# Mutating a nanobody against a Lebetimonas STAS domain-containing protein

The target is a STAS domain-containing protein from unclassified Lebetimonas.

Target sequence: MGVLKSYTGKKVLIRPQGFLDSQNASLIITPQDINNFINRKIKYVSIDFGKIISVNISGMRFLNDIFERLYKNNIECAIFSANKQIVDISLRIENRYFNIYENEEVEKLFTSEEIITKDIYICCIKFNNF

Starting nanobody, numbered sequentially rather than by an antibody scheme: QVQLQESGGGLVQAGGSLRLSCATSTHIGNLQLMAWFRQAPGKEREFVAVLQVNRGITDYANSVKNRFTISRDNAKNTVYLQMNSLKPEDTAVYYCAASPVILSSLDYDKFDNWGQGTQVTVSS

Modelled complex:
């Protein structure tokens, strides 16, 4: 029923599967999870969309409402590895409270407090151009 | 589909300045990356500058670093490229690009959203 949450430092990683609608979105991040994130002073919450087959707009809007609440508690939210259809649906959300990373490798660069500085950030993004 | 329109190109003497603008058909907050590329005759499009929209992170190609600045207007759907200390080798068509995701590389073939380009010519 619930989705496993992996805690590393001040980051939470969630890897759901299947499809996303407004009912299933409440299972990804529950009210208890939100309280736990705030109490642990979590800074980043990221969701791996690599095994989410499809979403509808109501599911993404519900998830965005959760992300807004986390944003208001100084928690940055992101999704990564979403397929093109999911990205296109996400763009239809007017007030998005989440970043969209192409994959987990680039997400890690932007959520690592120890590695990322403004001065060297883009060289890591250009990794494929060595 | 996001529509992008560049403006502000022209002819300028070496050492001069220009500011390019890129107007978007959507609120910039709906995008993750805004970038400038350029293409000189006979060459592929090359990366110039990038803005990560949500965090305000910017970076530049080494050839333009400290001379060019990418920025945005918070009240407008517009991204700018301020080009200072222009050199003849900066002569190119300049293109605005956008991505709805933060990409793993800045190769031009990773971007699906492009403007039509604006010509910049720097005379000796």
């Amino acid at each position: 029923m619930g989705v496993l949450k992996s805690y590393t430092g001040k980051k939470v990683l969630i890897r759901p599967q299947g499809f996303l609608d407004s009912q299933n979105a409440s299972l990804i991040i529950t009210p208890q999870d939100i309280n736990n994130f705030i109490n642990r002073k979590i800074k980043y919450v990221s969701i791996d969309f690599g095994k989410i087959i499809s979403v509808n707009i109501s599911g993404m809007r519900f998830l965005n409402d959760i992300f807004e609440r986390l944003y208001k508690n100084n928690i940055e939210c992101a999704i990564f590895s979403a397929n093109k259809q999911i990205v296109d649906i996400s763009l239809r959300i007017e007030n998005r409270y989440f970043n969209i990373y192409e994959n987990e490798e680039v997400e890690k660069l932007f959520t690592s407090e120890e590695i990322i500085t403004k001065d060297i950030y883009i060289c890591c993004i250009k990794f494929n151009n060595f | 589909q996001v529509q992008l329109q560049e403006s502000g190109g022209g002819l300028v003497q070496a050492g001069g300045s220009l500011r390019l603008s890129c107007a978007t058909s959507t609120h910039i907050g709906n995008l993750q990356l805004m970038a400038w590329f350029r293409q000189a005759p006979g060459k592929e499009r090359e990366f110039v500058a990038v803005l990560q929209v949500n965090r305000g992170i910017t970076d530049y190609a080494n050839s333009v670093k400290n001379r060019f600045t990418i920025s945005r207007d918070n009240a407008k759907n517009t991204v700018y490229l301020q080009m200072n200390s222009l050199k003849p080798e900066d002569t190119a068509v300049y293109y605005c690009a956008a991505s709805p995701v933060i990409l793993s590389s800045l190769d031009y073939d990773k971007f699906d959203n492009w403007g039509q380009g604006t010509q910049v010519t720097v005379s000796s």

Nothing here is measured: all structures and effects on binding are a model's predictions.

## P100N+S104Y

Compared with the starting design, our first incumbent, the binder carrying P100N+S104Y shows a large predicted loss of affinity. In CDR3, Pro100 rests against the target's helical Val87 and Leu91, while Ser104 hydrogen-bonds to target Glu102. The mutant has no reliable pose, and neither mutation can be singled out.

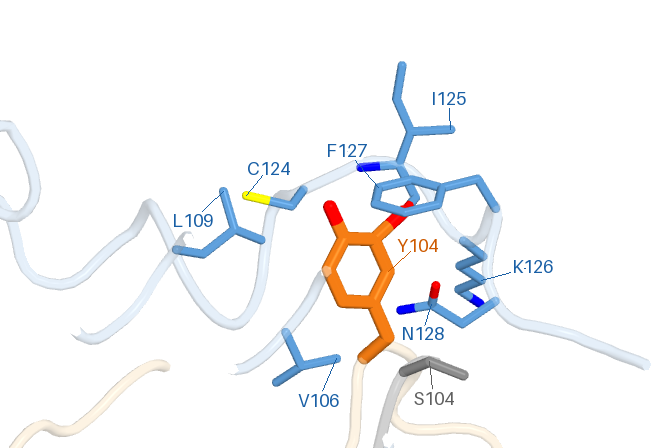
S104Y, with the old side chain gray, the new one orange and target residues, including Ile125 and Asn128, blue. In every panel, a dashed line is a polar contact in that particular model; only those that persist from model to model count as bonds in the text.

## N54Q

For N54Q, predicted binding is level with the incumbent. Asn54 in CDR2 touches and hydrogen-bonds to target Asn99. The longer glutamine keeps only the packing, suggesting that this hydrogen bond contributes little.

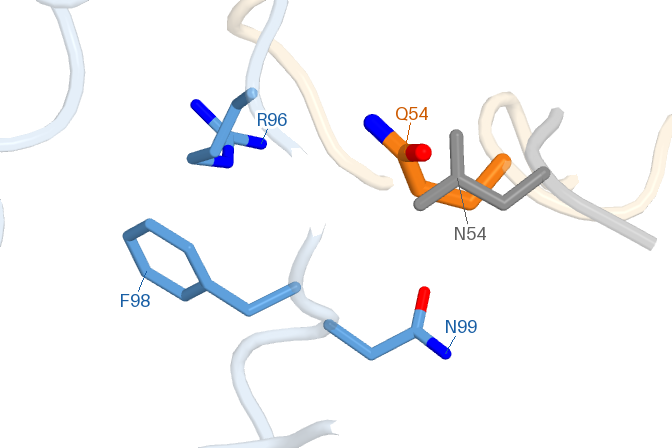
N54Q near target Arg96, Phe98 and Asn99.

## N30H+D59I

N30H+D59I appears inconsequential for predicted binding. In CDR1, His30 retains the backbone hydrogen bond from Asn30 to target Arg96. In CDR2, Ile59 touches target Tyr121 as well as Ile122, which Asp59 already reaches. Binder Gln32 and Asn54 lose packing against the target's strand, perhaps offsetting this.

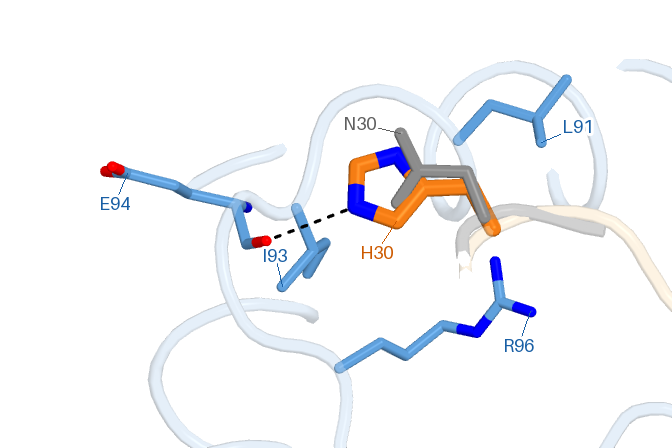
N30H near target Leu91, Glu94 and Arg96.

## L106Q

Against the incumbent, the L106Q mutant shows a large drop in predicted affinity. Leu106 in CDR3 lies against target Ile125, a hydrophobic pairing that polar glutamine probably cannot sustain. The model finds no dependable pose.

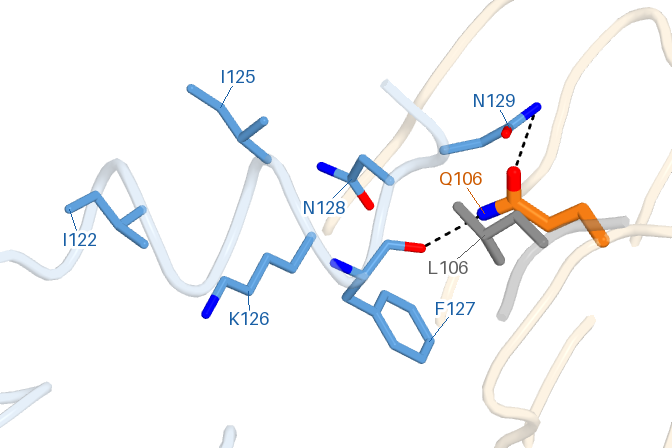
L106Q near target Ile122, Ile125 and Lys126.

## R55G+D107S

For R55G+D107S, the computed result is a gain in binding over the incumbent. Arg55 in CDR2 forms a salt bridge with target Glu76, and both touches Phe110 and hydrogen-bonds to its backbone. Asp107 in CDR3 only grazes target Asn129. Neither replacement keeps a lasting contact.

However, the pose shifts: binder Val101 gains target Tyr101 and Glu102, and binder Ile102 reaches target Tyr121, while Gln32 and Asn54 in the binder lose packing. Better seating of CDR3 may outweigh the losses, though neither mutation can be credited alone. This mutant becomes the incumbent.

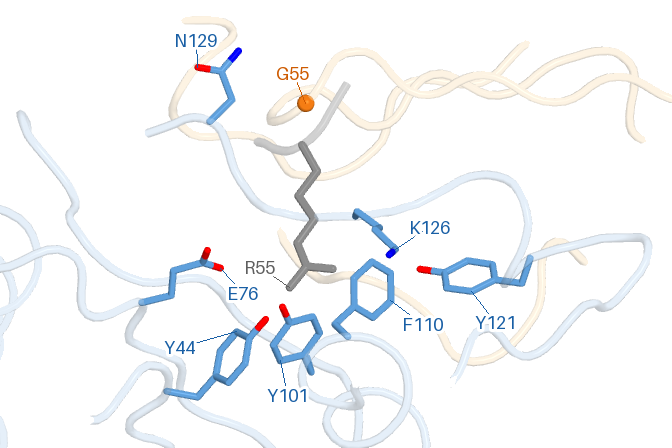
R55G near target Glu76, Tyr101 and Phe110.

## I102F

I102F appears beneficial to predicted binding. In CDR3, Ile102 sits among target Tyr101, Val106, Phe110 and Tyr121, forming backbone-to-backbone hydrogen bonds with target Ile100 and Glu102. Phenylalanine keeps those bonds and the aromatic neighbors, exchanging Val106 for Asn99. Its broad ring plausibly fits this aromatic patch better. Binder Ile57 also gains contact with target Asp119. The incumbent now carries R55G+I102F+D107S.

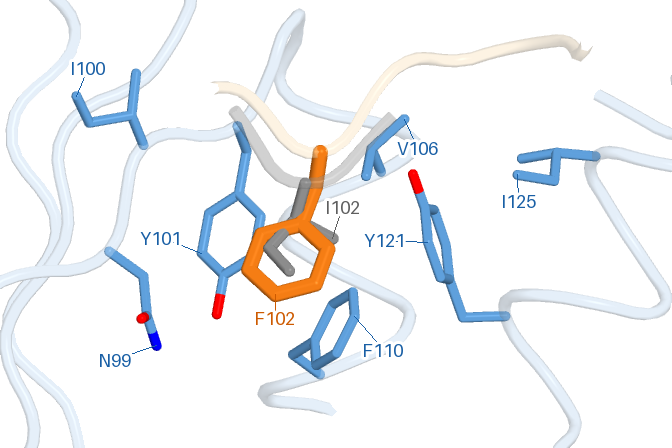
I102F among target Asn99, Tyr101, Phe110 and Tyr121.

## V101F

Relative to the incumbent, the binder carrying V101F shows a steep loss of predicted affinity. Val101 in CDR3 nestles against target Val87, Ile100, Tyr101 and Glu102. Phenylalanine loses the Tyr101 contact, suggesting that this space suits a compact side chain.

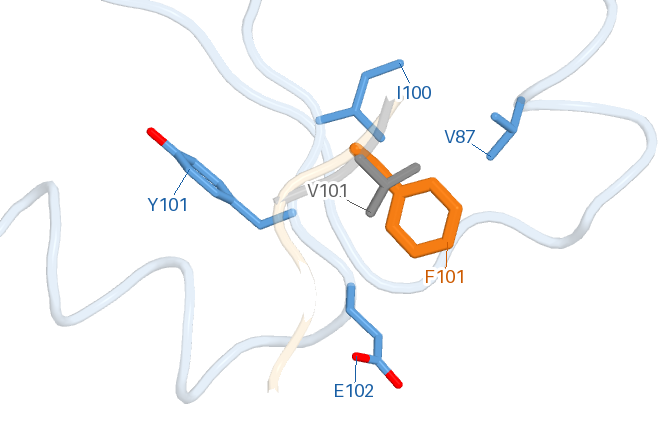
V101F near target Val87, Ile100, Tyr101 and Glu102.

## P100E

For P100E, modelled binding falls below the incumbent's. Glutamate keeps proline's contact with target Leu91 but loses Val87, and its charge probably suits this hydrophobic surface poorly. Binder Gln52 gains packing against target Tyr121, binder Asp112 forms a salt bridge with target Lys84, and binder Lys65 parts from the like-charged target Lys126, but these changes evidently do not compensate.

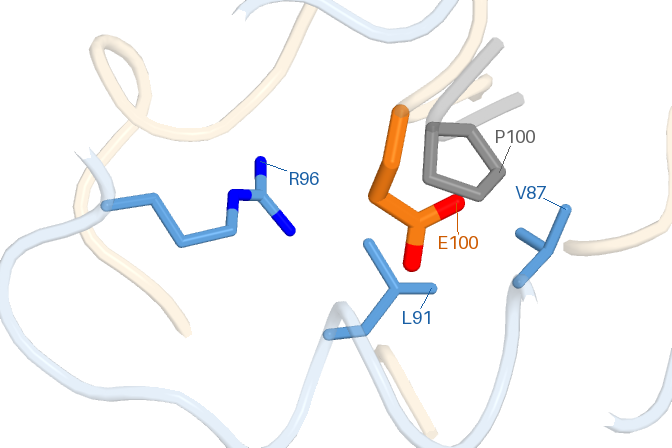
P100E near target Val87, Leu91 and Arg96.

## N30Y

N30Y appears neutral for predicted binding. Tyr30 keeps the backbone hydrogen bond to target Arg96, lies against Arg96 and Glu94, and hydrogen-bonds to the Glu94 backbone. The added contacts bring no evident benefit, so the incumbent stays.

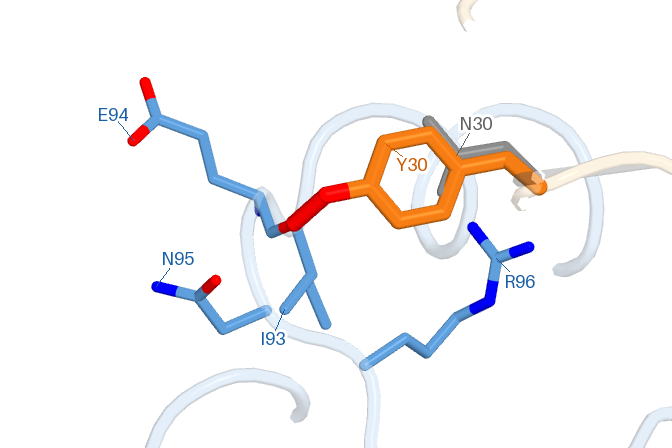
N30Y near target Ile93, Glu94 and Arg96.

## D59S+L106W

Compared with the incumbent, the D59S+L106W mutant shows essentially unchanged predicted affinity. In the incumbent's pose, binder Asp59 touches target Ile122 and forms a salt bridge with Lys126; serine merely brushes both. Binder Trp106 keeps leucine's contact with target Ile125, adds Ile122 and Lys126, and hydrogen-bonds to Tyr121. CDR1 also gains hydrogen bonds. These gains may balance the lost salt bridge, but neither mutation is tried alone.

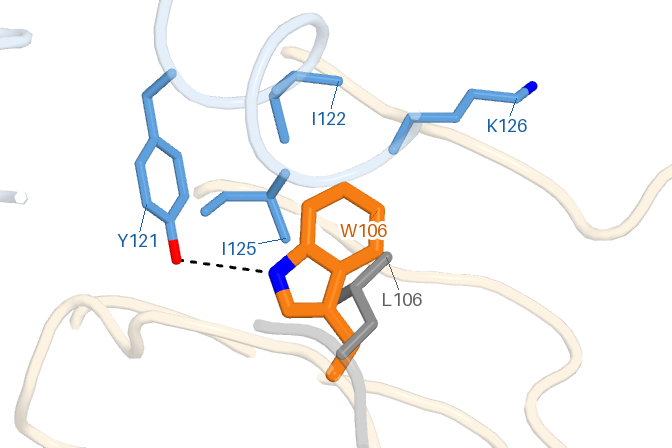
L106W near target Tyr121, Ile122, Ile125 and Lys126.

## L103F

For L103F, the prediction is much weaker binding than the incumbent's. Leu103 in CDR3 hydrogen-bonds through its backbone to target Tyr121. Phenylalanine loses that bond and leans against target Glu102. The pose shifts, and binder Ile57 and Asp59 lose contacts, including the salt bridge to target Lys126. The ring may be too bulky for the incumbent's arrangement.

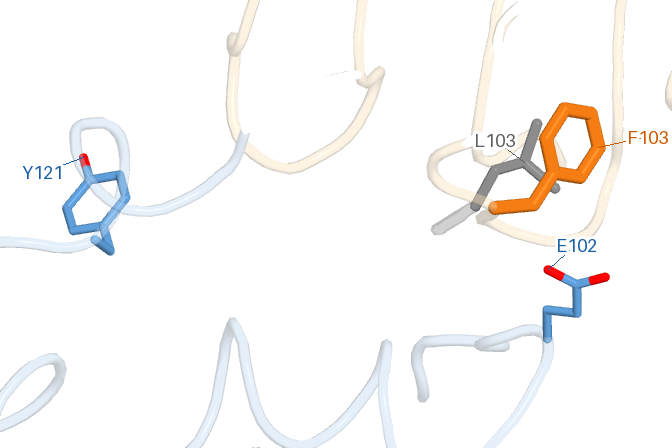
L103F near target Glu102 and Tyr121.

## L103G

L103G appears detrimental to predicted binding. Glycine keeps the backbone hydrogen bond to target Tyr121, so the contacts do not explain the loss. Leucine may help hold CDR3 in a shape that neither flexible glycine nor bulkier phenylalanine preserves.

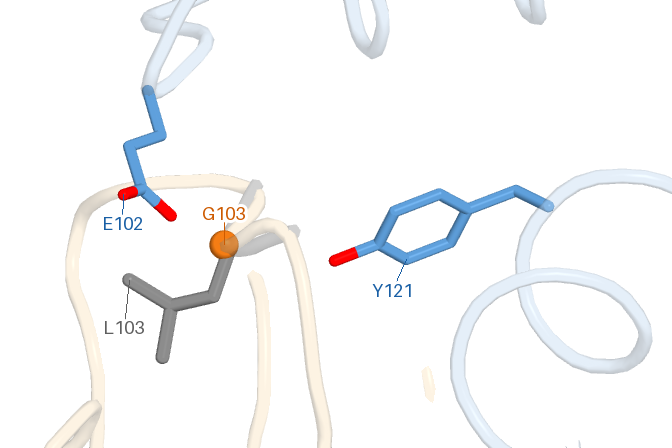
L103G near target Glu102 and Tyr121.

## L33A

Against the incumbent, the binder carrying L33A shows a large loss of computed affinity. Leu33 in CDR1 only skims target Tyr121 and Ile122. Alanine makes no persistent contact, and binder Ile57 loses target Asp119. Such small changes hardly account for the drop; leucine may support the neighboring binding loops.

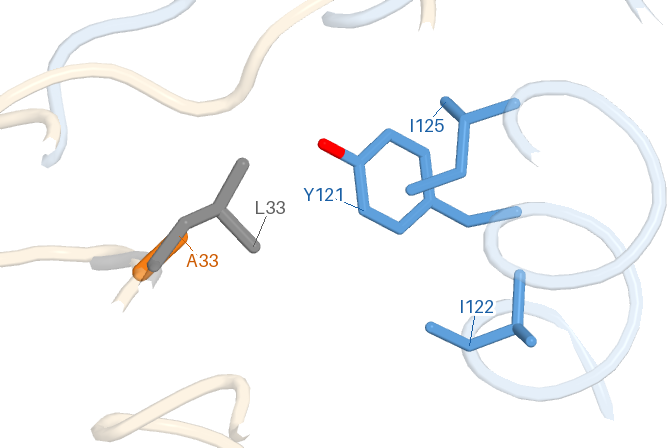
L33A near target Tyr121, Ile122 and Ile125.

## N30W+V101Y

For N30W+V101Y, predicted binding falls far below the incumbent's. Binder Trp30 keeps the backbone hydrogen bond to target Arg96 and touches Ile93 and Glu94. The binder's new Tyr101 loses contact with the target's Tyr101, just as phenylalanine does. That parallel, and the tolerance for N30Y, point toward V101Y, although the pair is not separated.

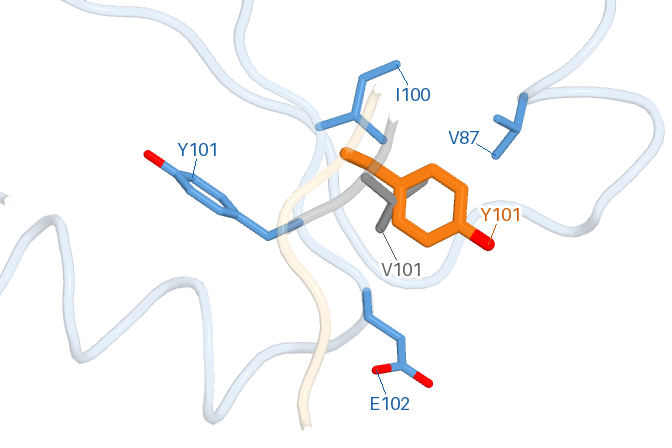
V101Y near target Val87, Ile100, Tyr101 and Glu102.

## S105F

S105F appears strongly detrimental to predicted binding. Ser105 in CDR3 has only glancing contact with target Ile125 and Asn128, whereas phenylalanine presses against Phe127 and Asn128. The added packing does not explain a loss; a large ring may strain this part of the loop.

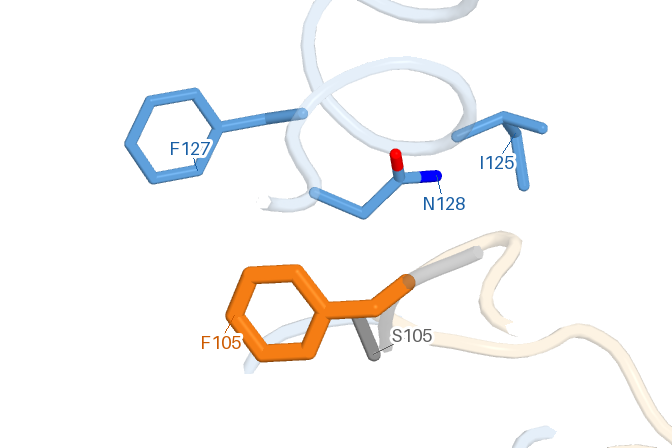
S105F near target Ile125, Phe127 and Asn128.

## S105W+K110R

Relative to the incumbent, the S105W+K110R mutant shows a sharp decline in predicted affinity. Binder Trp105 rests against target Asn128, and Arg110, also in CDR3, preserves lysine's salt bridge with target Glu102. Given S105F, bulk at position 105 is the likelier cause, though K110R is never tried alone.

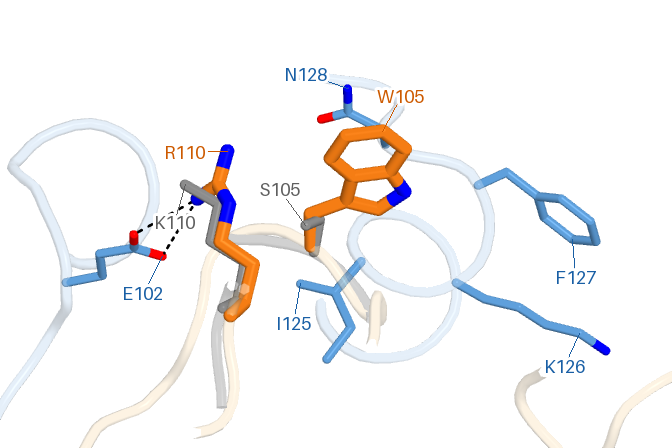
S105W+K110R near target Glu102, Ile125 and Asn128.

## P100T

For P100T, the modelled result is a large loss of binding relative to the incumbent. Like glutamate, threonine keeps target Leu91 but loses Val87. Binder Val101 also loses target Tyr101 and Glu102. Proline probably supplies both a nonpolar surface and a rigid backbone that positions its neighbors, which would fit all three replacements tried here.

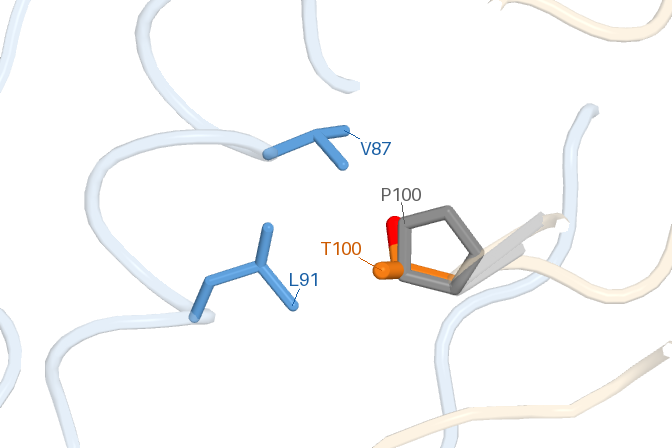
P100T near target Val87 and Leu91.

## The final design

The best design carries R55G+I102F+D107S. It is predicted to bind much better than the starting nanobody, with a confidently modelled interface.

Final sequence: QVQLQESGGGLVQAGGSLRLSCATSTHIGNLQLMAWFRQAPGKEREFVAVLQVNGGITDYANSVKNRFTISRDNAKNTVYLQMNSLKPEDTAVYYCAASPVFLSSLSYDKFDNWGQGTQVTVSS

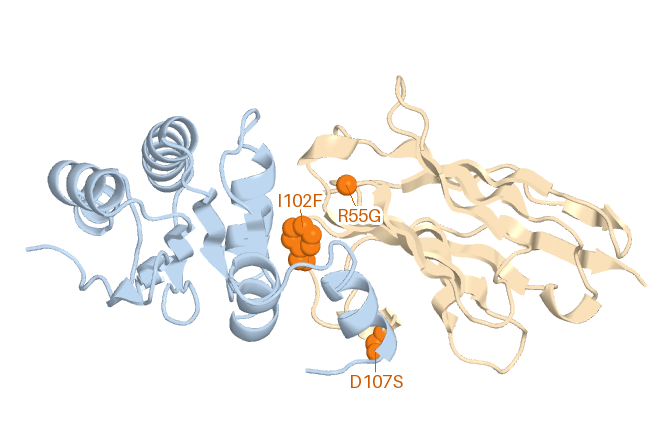
The whole final complex, with the target pale blue, the binder pale orange and side chains differing from the start as orange spheres.

## What this target wants from a binder

The predictions favor an interface centered on CDR3. They prefer rigid Pro100 against the target's Val87 and Leu91, compact Val101 beside the target's strand, and aromatic Phe102 among the target's Tyr101, Phe110 and Tyr121, with its backbone bonded to target Ile100 and Glu102. They also favor leucine at binder positions 33 and 103, a small residue at 105, and a hydrophobic side chain at 106 against target Ile125. Gly55 and Ser107 are supported only as a pair.

Binder Ser104 and Lys110 offer polar partners to target Glu102. In CDR2, Val50, Gln52, Ile57 and Asp59 cover target Ile122, with Asp59 also pairing with target Lys126. The individual importance of these contacts remains unresolved, while binder positions 30 and 54 tolerate some change without benefit.

The predictions argue against aromatic bulk at binder positions 101, 103 and 105, polar replacements for Pro100 or Leu106, and trimming Leu33 or Leu103. They appear to reward a well-seated CDR3 more than added contacts around its edges.